# Reading a Nanobody Interface on a TonB C-Terminal Domain

The most distinctive residue of this site is an aspartate on a target helix, a negative charge set among small and greasy neighbors. Beside that helix runs a strand whose backbone edge can pair with a binder. The target is a TonB C-terminal domain-containing protein from *Marinobacter similis*; TonB proteins pass energy from the inner membrane to transporters in the outer membrane. The binder is a nanobody, a single antibody domain that makes contact through three loops (CDR1, CDR2 and CDR3) and some framework residues.

Nothing below was measured: structures and outcomes alike were computed.

Target: MASKAQQQSTGRASQERAGGTRGDAKSYFAKLMAWLHQHKDYPPELKKEKVQGVVVIKFSINQRGEVISASIKTGSGHASLDQAALDMLERANPVPPIPEAMARERLTLAIPVEYSLITR

Starting nanobody: QVQLQESGGGLVQAGGSLRLSCAASGYTVSTYTMGWYRQAPGKEREFVAAISRGGFPFYADSVKGRFTISRDNAKNTVYLQMNSLKPEDTAVYYCAALERRRKYRIYWGQGTQVTVSS

Backbone model:
Amino acid sequence: MASKAQQQSTGRASQERAGGTRGDAKSYFAKLMAWLHQHKDYPPELKKEKVQGVVVIKFSINQRGEVISASIKTGSGHASLDQAALDMLERANPVPPIPEAMARERLTLAIPVEYSLITR
Amino acid sequence: QVQLQESGGGLVQAGGSLRLSCAASGYTVSTYTMGWYRQAPGKEREFVAAISRGGFPFYADSVKGRFTISRDNAKNTVYLQMNSLKPEDTAVYYCAALERRRKYRIYWGQGTQVTVSS
């Protein structure tokens, strides 16, 4: 799932060096996802027009949680949703800091940002 | 009324460089996220790069490390420096301005052709 994709794409080789890092990484990832969700806005006009999609953003953070680089790995097919996802990341910056237990100076993460009208 | 005018496109050999410019009128570029999209024949328009109101750059994975977006507020202009160009970068490049917050409306320029020959 998302943790495996992140291990393959960004931090897998580095995470092998920090004994309990996998458990710490899962806990941090969950915290990060919750943090990003708090800053996600579904733009009202796009919601009204029923524009939906998923934007996969790729970004790197330092130990303090500051975003040092960011990109769109996979766009949603809708420029406005792509921009909404980037705006969300900007609002959420800085993100929660990297826990000391992970022993990482930097992390690179690929995060799906879903814009969906499913209410359940 | 927002108007965006791209320039700087053209024909270039693979490995070469081009600098695209997007001059804005009716908008101050620092008040909006500004970006570049591109569309190759038979393909959907795809994200290339954007620069936030605060000046933070974002890139498509395919151009990161080769392209640099920047903004000159005094000239009300956004630039895309394209280095190490490849034939797959061939497309019409569009400047975009995102009206933030409530509407997320995107204003588009007319496009400028970039052709990279092998």

Residues are numbered sequentially along each chain, not by an antibody scheme. The aspartate is the target's Asp87. In the starting model, the binder's Tyr104 hydrogen-bonded to it and Arg100 formed a salt bridge with it, both from CDR3. From CDR2, Phe56 and Phe58 covered the strand around Ala70, while the backbone of Tyr59 paired with Ala70 and Ile72. Each variant below is compared with the parent, the best design so far.

## 1. Phe56→Asn / Arg102→Gly / Tyr104→Trp

These three mutations together brought a large predicted loss, and the starting design remained the parent. Phe56 had lain against Val67, Ser69 and Ala70 of the target, and Tyr104 against Pro43, Leu46 and Ala84 while bonding to Asp87. Arg102 had made only slight contact. The variant's own interface was too uncertain to read. One inference is that polar Asn56 suited the greasy strand surface poorly, though the three effects cannot be separated.

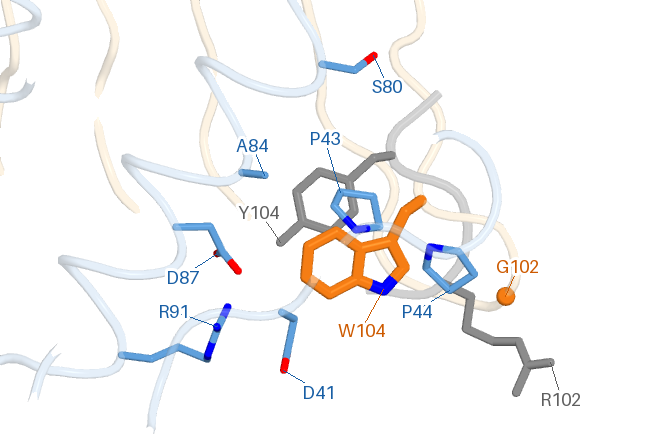
Tyr104→Trp and Arg102→Gly near the target's Pro43, Ala84 and Asp87, with old side chains gray, new ones orange and target residues blue. Dashes in these pictures mark polar contacts in a single prediction; the text goes by what most predictions agree on, which may be fewer bonds.

## 2. Ala50→Ile / Phe58→Tyr / Tyr104→Leu

The parent was kept here too, after another large predicted loss. Ala50, in CDR2, had lightly touched Gln83 and Leu86, and Phe58 had rested on Ala70 and Leu86. No trustworthy new contacts could be read. Leucine has no hydroxyl, so it could not have kept Tyr104's hydrogen bond to Asp87; that may have contributed.

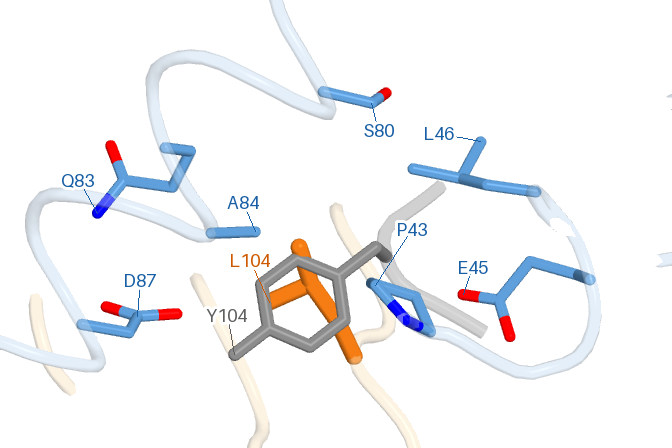
Tyr104→Leu beside the target's Pro43, Leu46, Ala84 and Asp87.

## 3. Arg53→Pro / Ile106→Val

This pair left the prediction essentially unchanged, and the parent was retained. Arg53, in CDR2, had only brushed Glu90, and Pro53 made no lasting contact. In CDR3, Val106 still covered Ala79 and Ser80 as Ile106 had. The likely reason is that valine is also greasy and only slightly smaller.

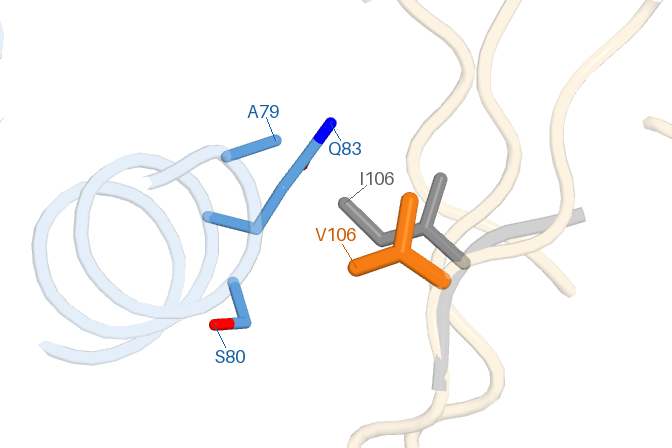
Ile106→Val beside the target's Ala79, Ser80 and Gln83.

## 4. Thr33→Ser / Leu98→Ala

A predicted gain followed from this pair, and the variant became the new parent. Thr33, in CDR1, had grazed Gln83; Ser33 grazed both Gln83 and Asp87. In CDR3, Ala98 still rested on Gln83, as Leu98 had. Perhaps the smaller side chains fitted more easily against the helix, but the contacts changed too little to prove it or to say which mutation mattered.

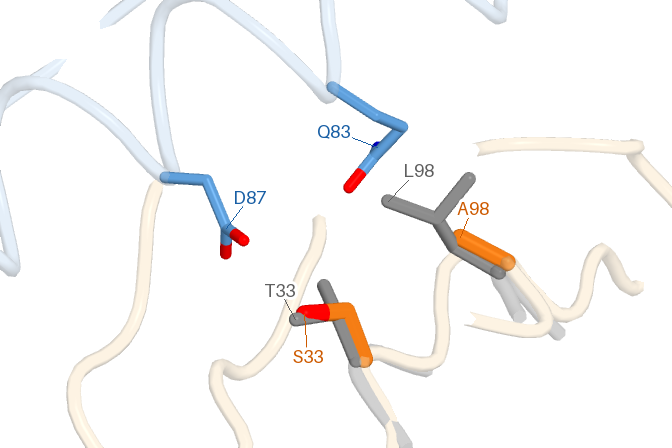
Thr33→Ser and Leu98→Ala beside the target's Gln83 and Asp87.

## 5. Phe56→Thr / Lys103→Arg / Tyr104→Val

Here the prediction was a large loss, so the parent from variant 4 stood. Lys103, in CDR3, had lain along Glu45, and arginine would have kept its positive charge. Phe56 and Tyr104 had made the broader contacts, and both were replaced by smaller side chains without an aromatic ring. Losing that surface is a reasonable inference, but the new interface could not be resolved.

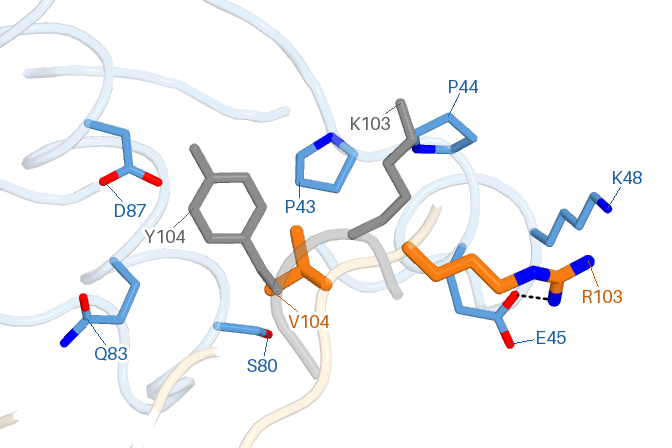
Tyr104→Val and Lys103→Arg near the target's Pro43, Glu45, Gln83 and Asp87.

## 6. Ala50→Leu / Phe56→Tyr

Although Tyr56 kept an aromatic ring, the pair produced a large predicted loss and was not carried forward. Ala50 had made only light contact with Gln83 and Leu86, while Phe56 had covered Val67, Ser69 and Ala70. With no dependable view of the new interface, the contacts do not explain the result. The extra bulk of Leu50 is one possible cause.

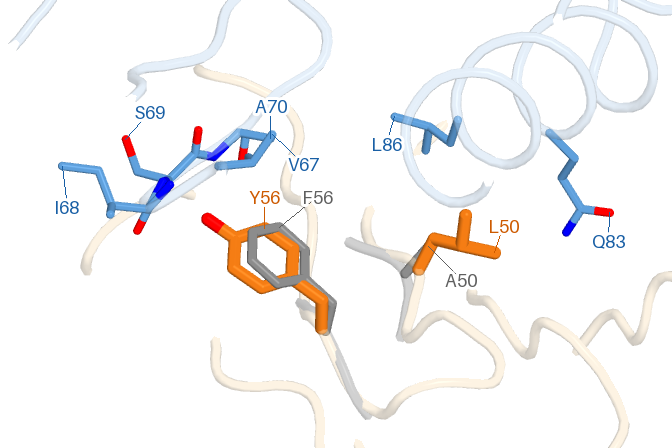
Phe56→Tyr and Ala50→Leu near the target's Val67, Ala70, Gln83 and Leu86.

## 7. Arg53→Pro / Lys103→Gly

This variant showed a predicted gain and became the parent. Pro53 again made no lasting contact. Lys103 had lain along Glu45; Gly103 only skimmed Pro43, Glu45, Leu46 and Ser80. Elsewhere, Ser33 now hydrogen-bonded to Gln83, and the backbone of Tyr104 to Ser80. Glycine's small size may have let the loop sit closer, although Arg53→Pro was not tested alone.

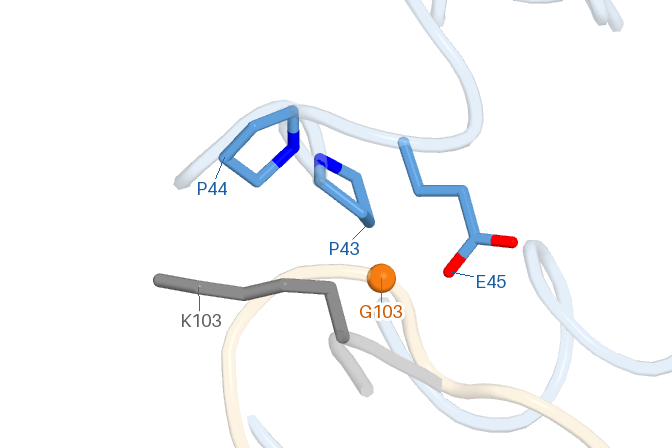
Lys103→Gly beside the target's Pro43, Pro44 and Glu45.

## 8. Arg100→Glu / Ile106→Gln

A large predicted loss came with these two CDR3 mutations, and the parent was unchanged. Arg100 had formed a salt bridge with Asp87, and Ile106 had covered Ala79 and Ser80. The new contacts were unclear, but Glu100 would put a negative charge where a positive one had met Asp87, so repulsion is a plausible cause. Polar Gln106 may have added to it.

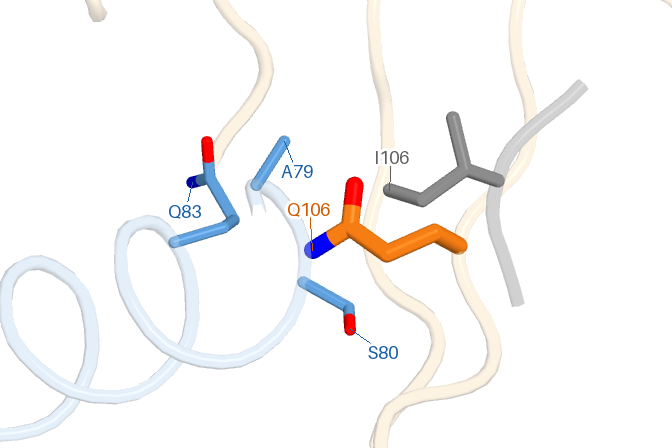
Ile106→Gln beside the target's Ala79, Ser80 and Gln83.

## 9. Ala98→His / Arg102→Trp

The parent survived this test as well, since the pair gave a large predicted loss. His98 actually touched more than Ala98 had, reaching Ala79 as well as Gln83, and neither Arg102 nor Trp102 held a lasting contact. Nearby, however, Tyr37 lost its hydrogen bond to Gln83, and Tyr104 its contact with Ser80. The larger histidine may have crowded these neighbors.

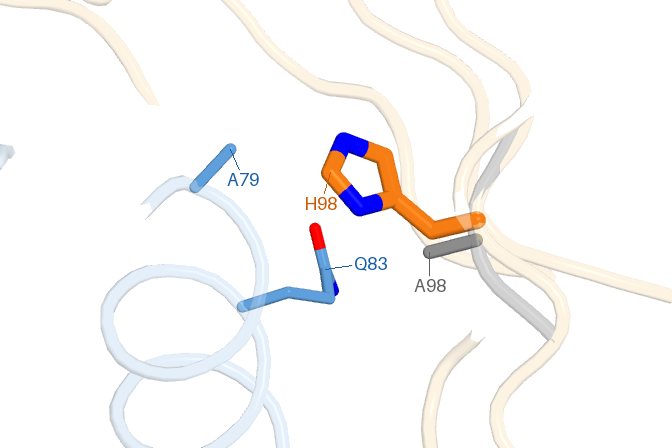
Ala98→His beside the target's Ala79 and Gln83.

## 10. Tyr104→Arg / Ile106→Leu

This pair was set aside after a large predicted loss. Leu106 still covered Ala79 and Ser80, but Arg104 held no lasting contact, whereas Tyr104 had touched Pro43, Ser80, Gln83, Ala84 and Asp87. Ser33 also lost its bond to Gln83. It seems that positive charge near Asp87 could not stand in for the tyrosine's aromatic surface.

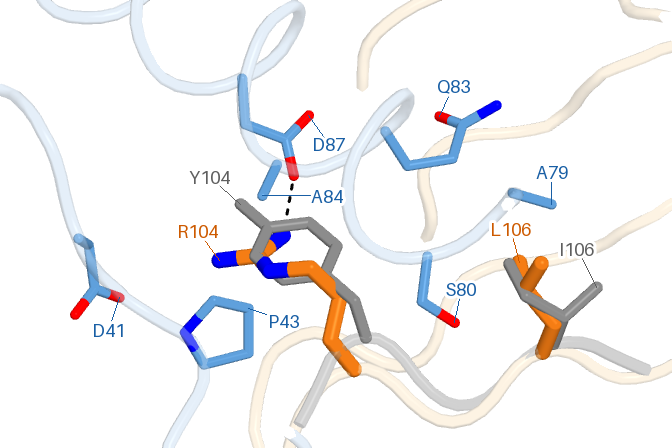
Tyr104→Arg and Ile106→Leu near the target's Pro43, Ala79, Ser80 and Asp87.

## 11. Phe58→Ser / Tyr59→Asn / Tyr104→Val

With this triple mutation the prediction fell by a large margin, and the parent held. Ser58 only grazed Ala70, Ser71 and Leu86. Asn59 kept backbone pairing with Ile72 but not Ala70, and Val104 kept only Pro43 and Ser80. Hydrogen bonds from Ser33 and Tyr37 to Gln83, and from Lys64 to Ser69, also disappeared. Smaller side chains probably left greasy surface uncovered.

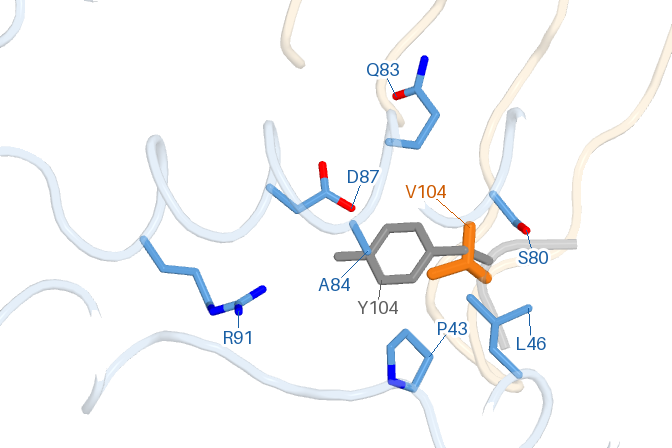
Tyr104→Val near the target's Pro43, Ser80, Gln83, Ala84 and Asp87.

## 12. Phe56→Thr / Tyr59→Trp

Again the predicted loss was large, and the parent stayed in place. Thr56 left Val67, Ser69 and Ala70 and merely grazed Glu90. Trp59 kept backbone pairing only with Ile72, and Lys64 lost Ser69, while Tyr104 gained a hydrogen bond to Arg91. The small threonine probably could not cover the strand as phenylalanine had.

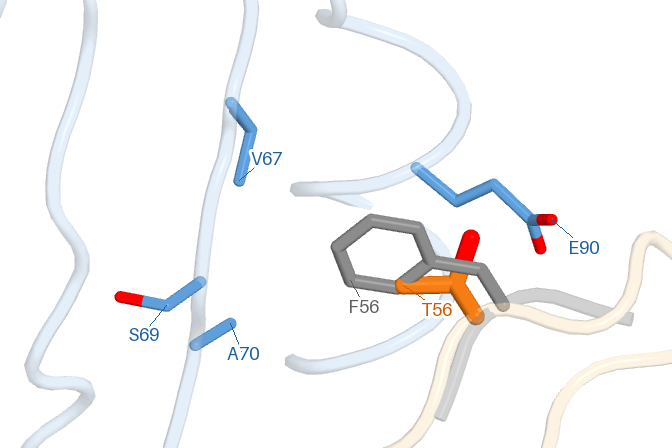
Phe56→Thr near the target's Val67, Ser69, Ala70 and Glu90.

## 13. Phe56→Arg / Tyr59→Trp

Pairing the same Trp59 with Arg56 gave a predicted loss, though a smaller one than with Thr56; the parent was kept. Arg56 formed a salt bridge with Glu90, and its side chain hydrogen-bonded to the backbone of Val67. Trp59 kept both backbone pairings and touched Ser69, but Lys64 lost its bond there. Since only position 56 differed between the two variants, arginine's charge attraction to Glu90 probably softened the loss.

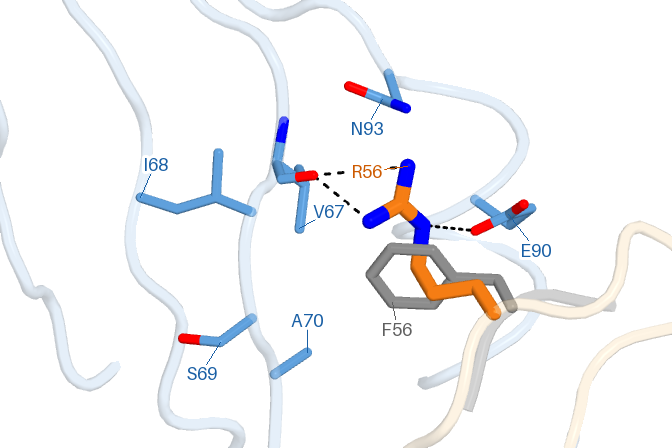
Phe56→Arg near the target's Val67, Ser69, Ala70 and Glu90.

## 14. Phe58→Tyr / Tyr59→Met / Tyr104→Gly

The outcome was a large predicted loss, with the parent retained, and the nanobody also shifted on the target. Tyr58 gained a hydrogen bond to Glu90, and Met59 still paired through its backbone with Ala70. Gly104, however, only grazed Glu45, giving up Tyr104's whole set of contacts. Glycine has no side chain to replace them, which may be why the old placement was lost.

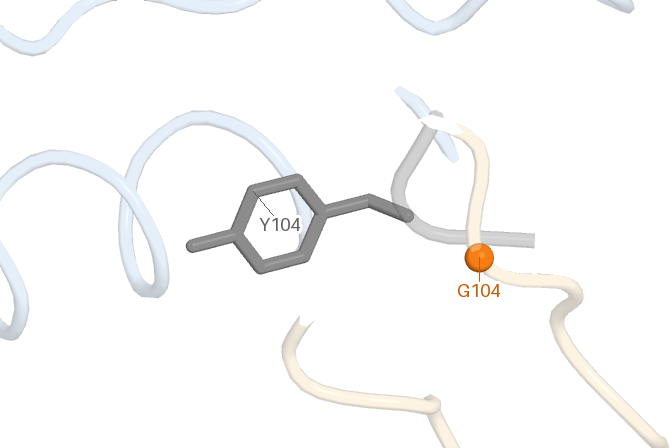
Tyr104→Gly, with the old binder laid onto the new pose and no target residue close enough to be drawn.

## 15. Ser52→Leu / Gly54→Arg / Phe56→Leu

These CDR2 mutations yielded a predicted gain, and the variant became the parent. Ser52 had hydrogen-bonded to Glu90; Leu52 instead covered Leu86, Asp87 and Glu90. Arg54 lay against Glu90, and Leu56 kept Val67 while giving up Ser69 and Ala70. The backbones of residues 54, 55 and 56 all hydrogen-bonded to Glu90, and Phe58 reached Leu89. Lys64 lost Ser69. Added greasy contact from Leu52 probably helped, but no single mutation can take the credit.

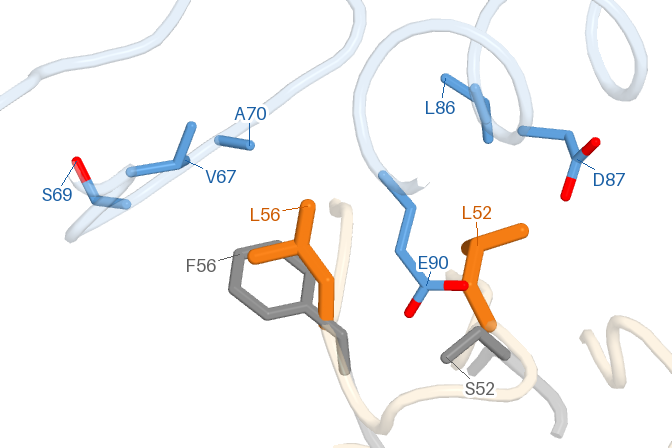
Phe56→Leu and Ser52→Leu near the target's Val67, Ala70, Leu86, Asp87 and Glu90.

## 16. Thr28→Pro / Arg101→Ala / Ile106→Val

A predicted loss left the parent from variant 15 in place. Neither Thr28, in CDR1, nor Arg101, in CDR3, had held a lasting contact, and their replacements did not either. Val106 kept Ala79 but let go of Ser80, while Arg100 lost its salt bridge with Asp41 and its contact with Arg91. Losing that charge pairing may explain part of the drop.

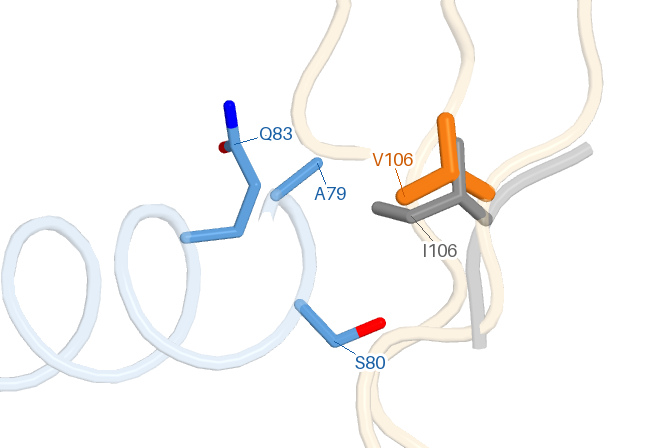
Ile106→Val beside the target's Ala79, Ser80 and Gln83.

## 17. Thr28→Pro / Arg102→Ser / Ile106→Val

This related variant also gave a predicted loss, and the parent was unchanged. Ser102 merely grazed Glu45. Val106 again touched Ala79 without Ser80, and Arg100 again left Arg91, though its salt bridge with Asp41 was not lost. Valine's smaller size may account for the missing Ser80 contact, but Thr28→Pro was also common to both variants.

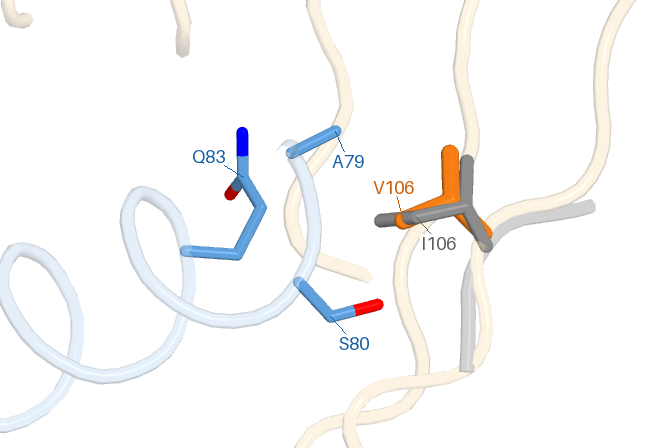
Ile106→Val, in the variant with Arg102→Ser, beside the target's Ala79, Ser80 and Gln83.

## 18. Leu52→Asn / Tyr59→Leu

The parent was retained once more, because the pair led to a large predicted loss. Asn52 hydrogen-bonded to Glu90 but gave up Leu52's cover over Leu86 and Asp87. Leu59 paired through its backbone with Ala70 instead of Ile72. Arg54 gained a salt bridge with Glu90, yet the backbone bonds of residues 54 and 55 vanished, and Leu56 left Val67. Polar asparagine probably could not replace leucine's greasy contact.

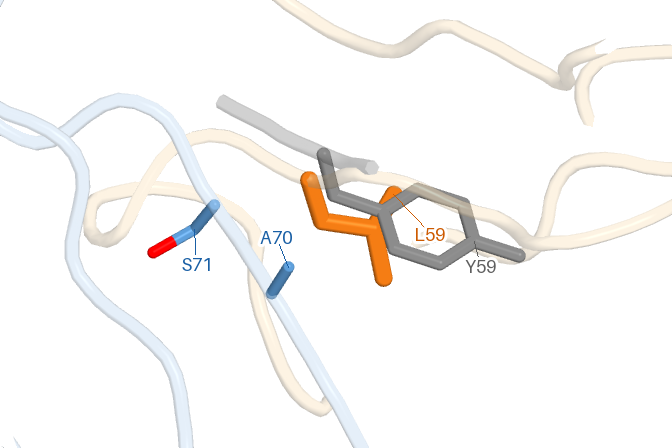
Tyr59→Leu beside the target's Ala70 and Ser71.

## The best design

Variant 15 finished as the overall best, with a large predicted gain over the starting design. It carries Thr33→Ser / Ser52→Leu / Arg53→Pro / Gly54→Arg / Phe56→Leu / Leu98→Ala / Lys103→Gly.

Final nanobody: QVQLQESGGGLVQAGGSLRLSCAASGYTVSTYSMGWYRQAPGKEREFVAAILPRGLPFYADSVKGRFTISRDNAKNTVYLQMNSLKPEDTAVYYCAAAERRRGYRIYWGQGTQVTVSS

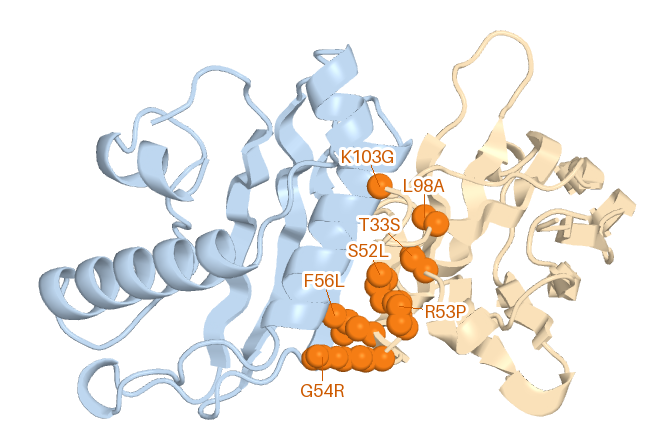
The whole final complex, with the target pale blue, the binder pale orange and the side chains that differ from the start shown as orange spheres.

## What this target wants from a binder

The predictions favor tyrosine at position 104, where it touches Pro43, Ser80, Gln83 and Ala84 and hydrogen-bonds to Asp87. Tryptophan, leucine, valine, arginine and glycine there all came with large predicted losses, though always alongside other mutations. Nearby, position 106 calls for a greasy side chain over Ala79: isoleucine is the safest choice, valine gave mixed results, and glutamine appeared only in a large loss. At position 98, small alanine is favored over leucine or histidine.

Position 100 favors a positive charge, since Asp41 and Asp87 are both within its reach; glutamate is best avoided.

In CDR2, the predictions favor leucine at 52 and 56, and phenylalanine at 58, to cover the greasy patches around Leu86 and Val67. Polar replacements at 56 and 58 accompanied losses, as did asparagine at 52. Tyr59 is best kept, because all four replacements came with losses, even when some backbone pairing to the strand survived. Glu90 is well met by backbone hydrogen bonds from residues 54 to 56, and a salt bridge to it did not rescue a variant that lost other contacts.

Because mutations were nearly always combined, these are preferences to test singly, not settled rules.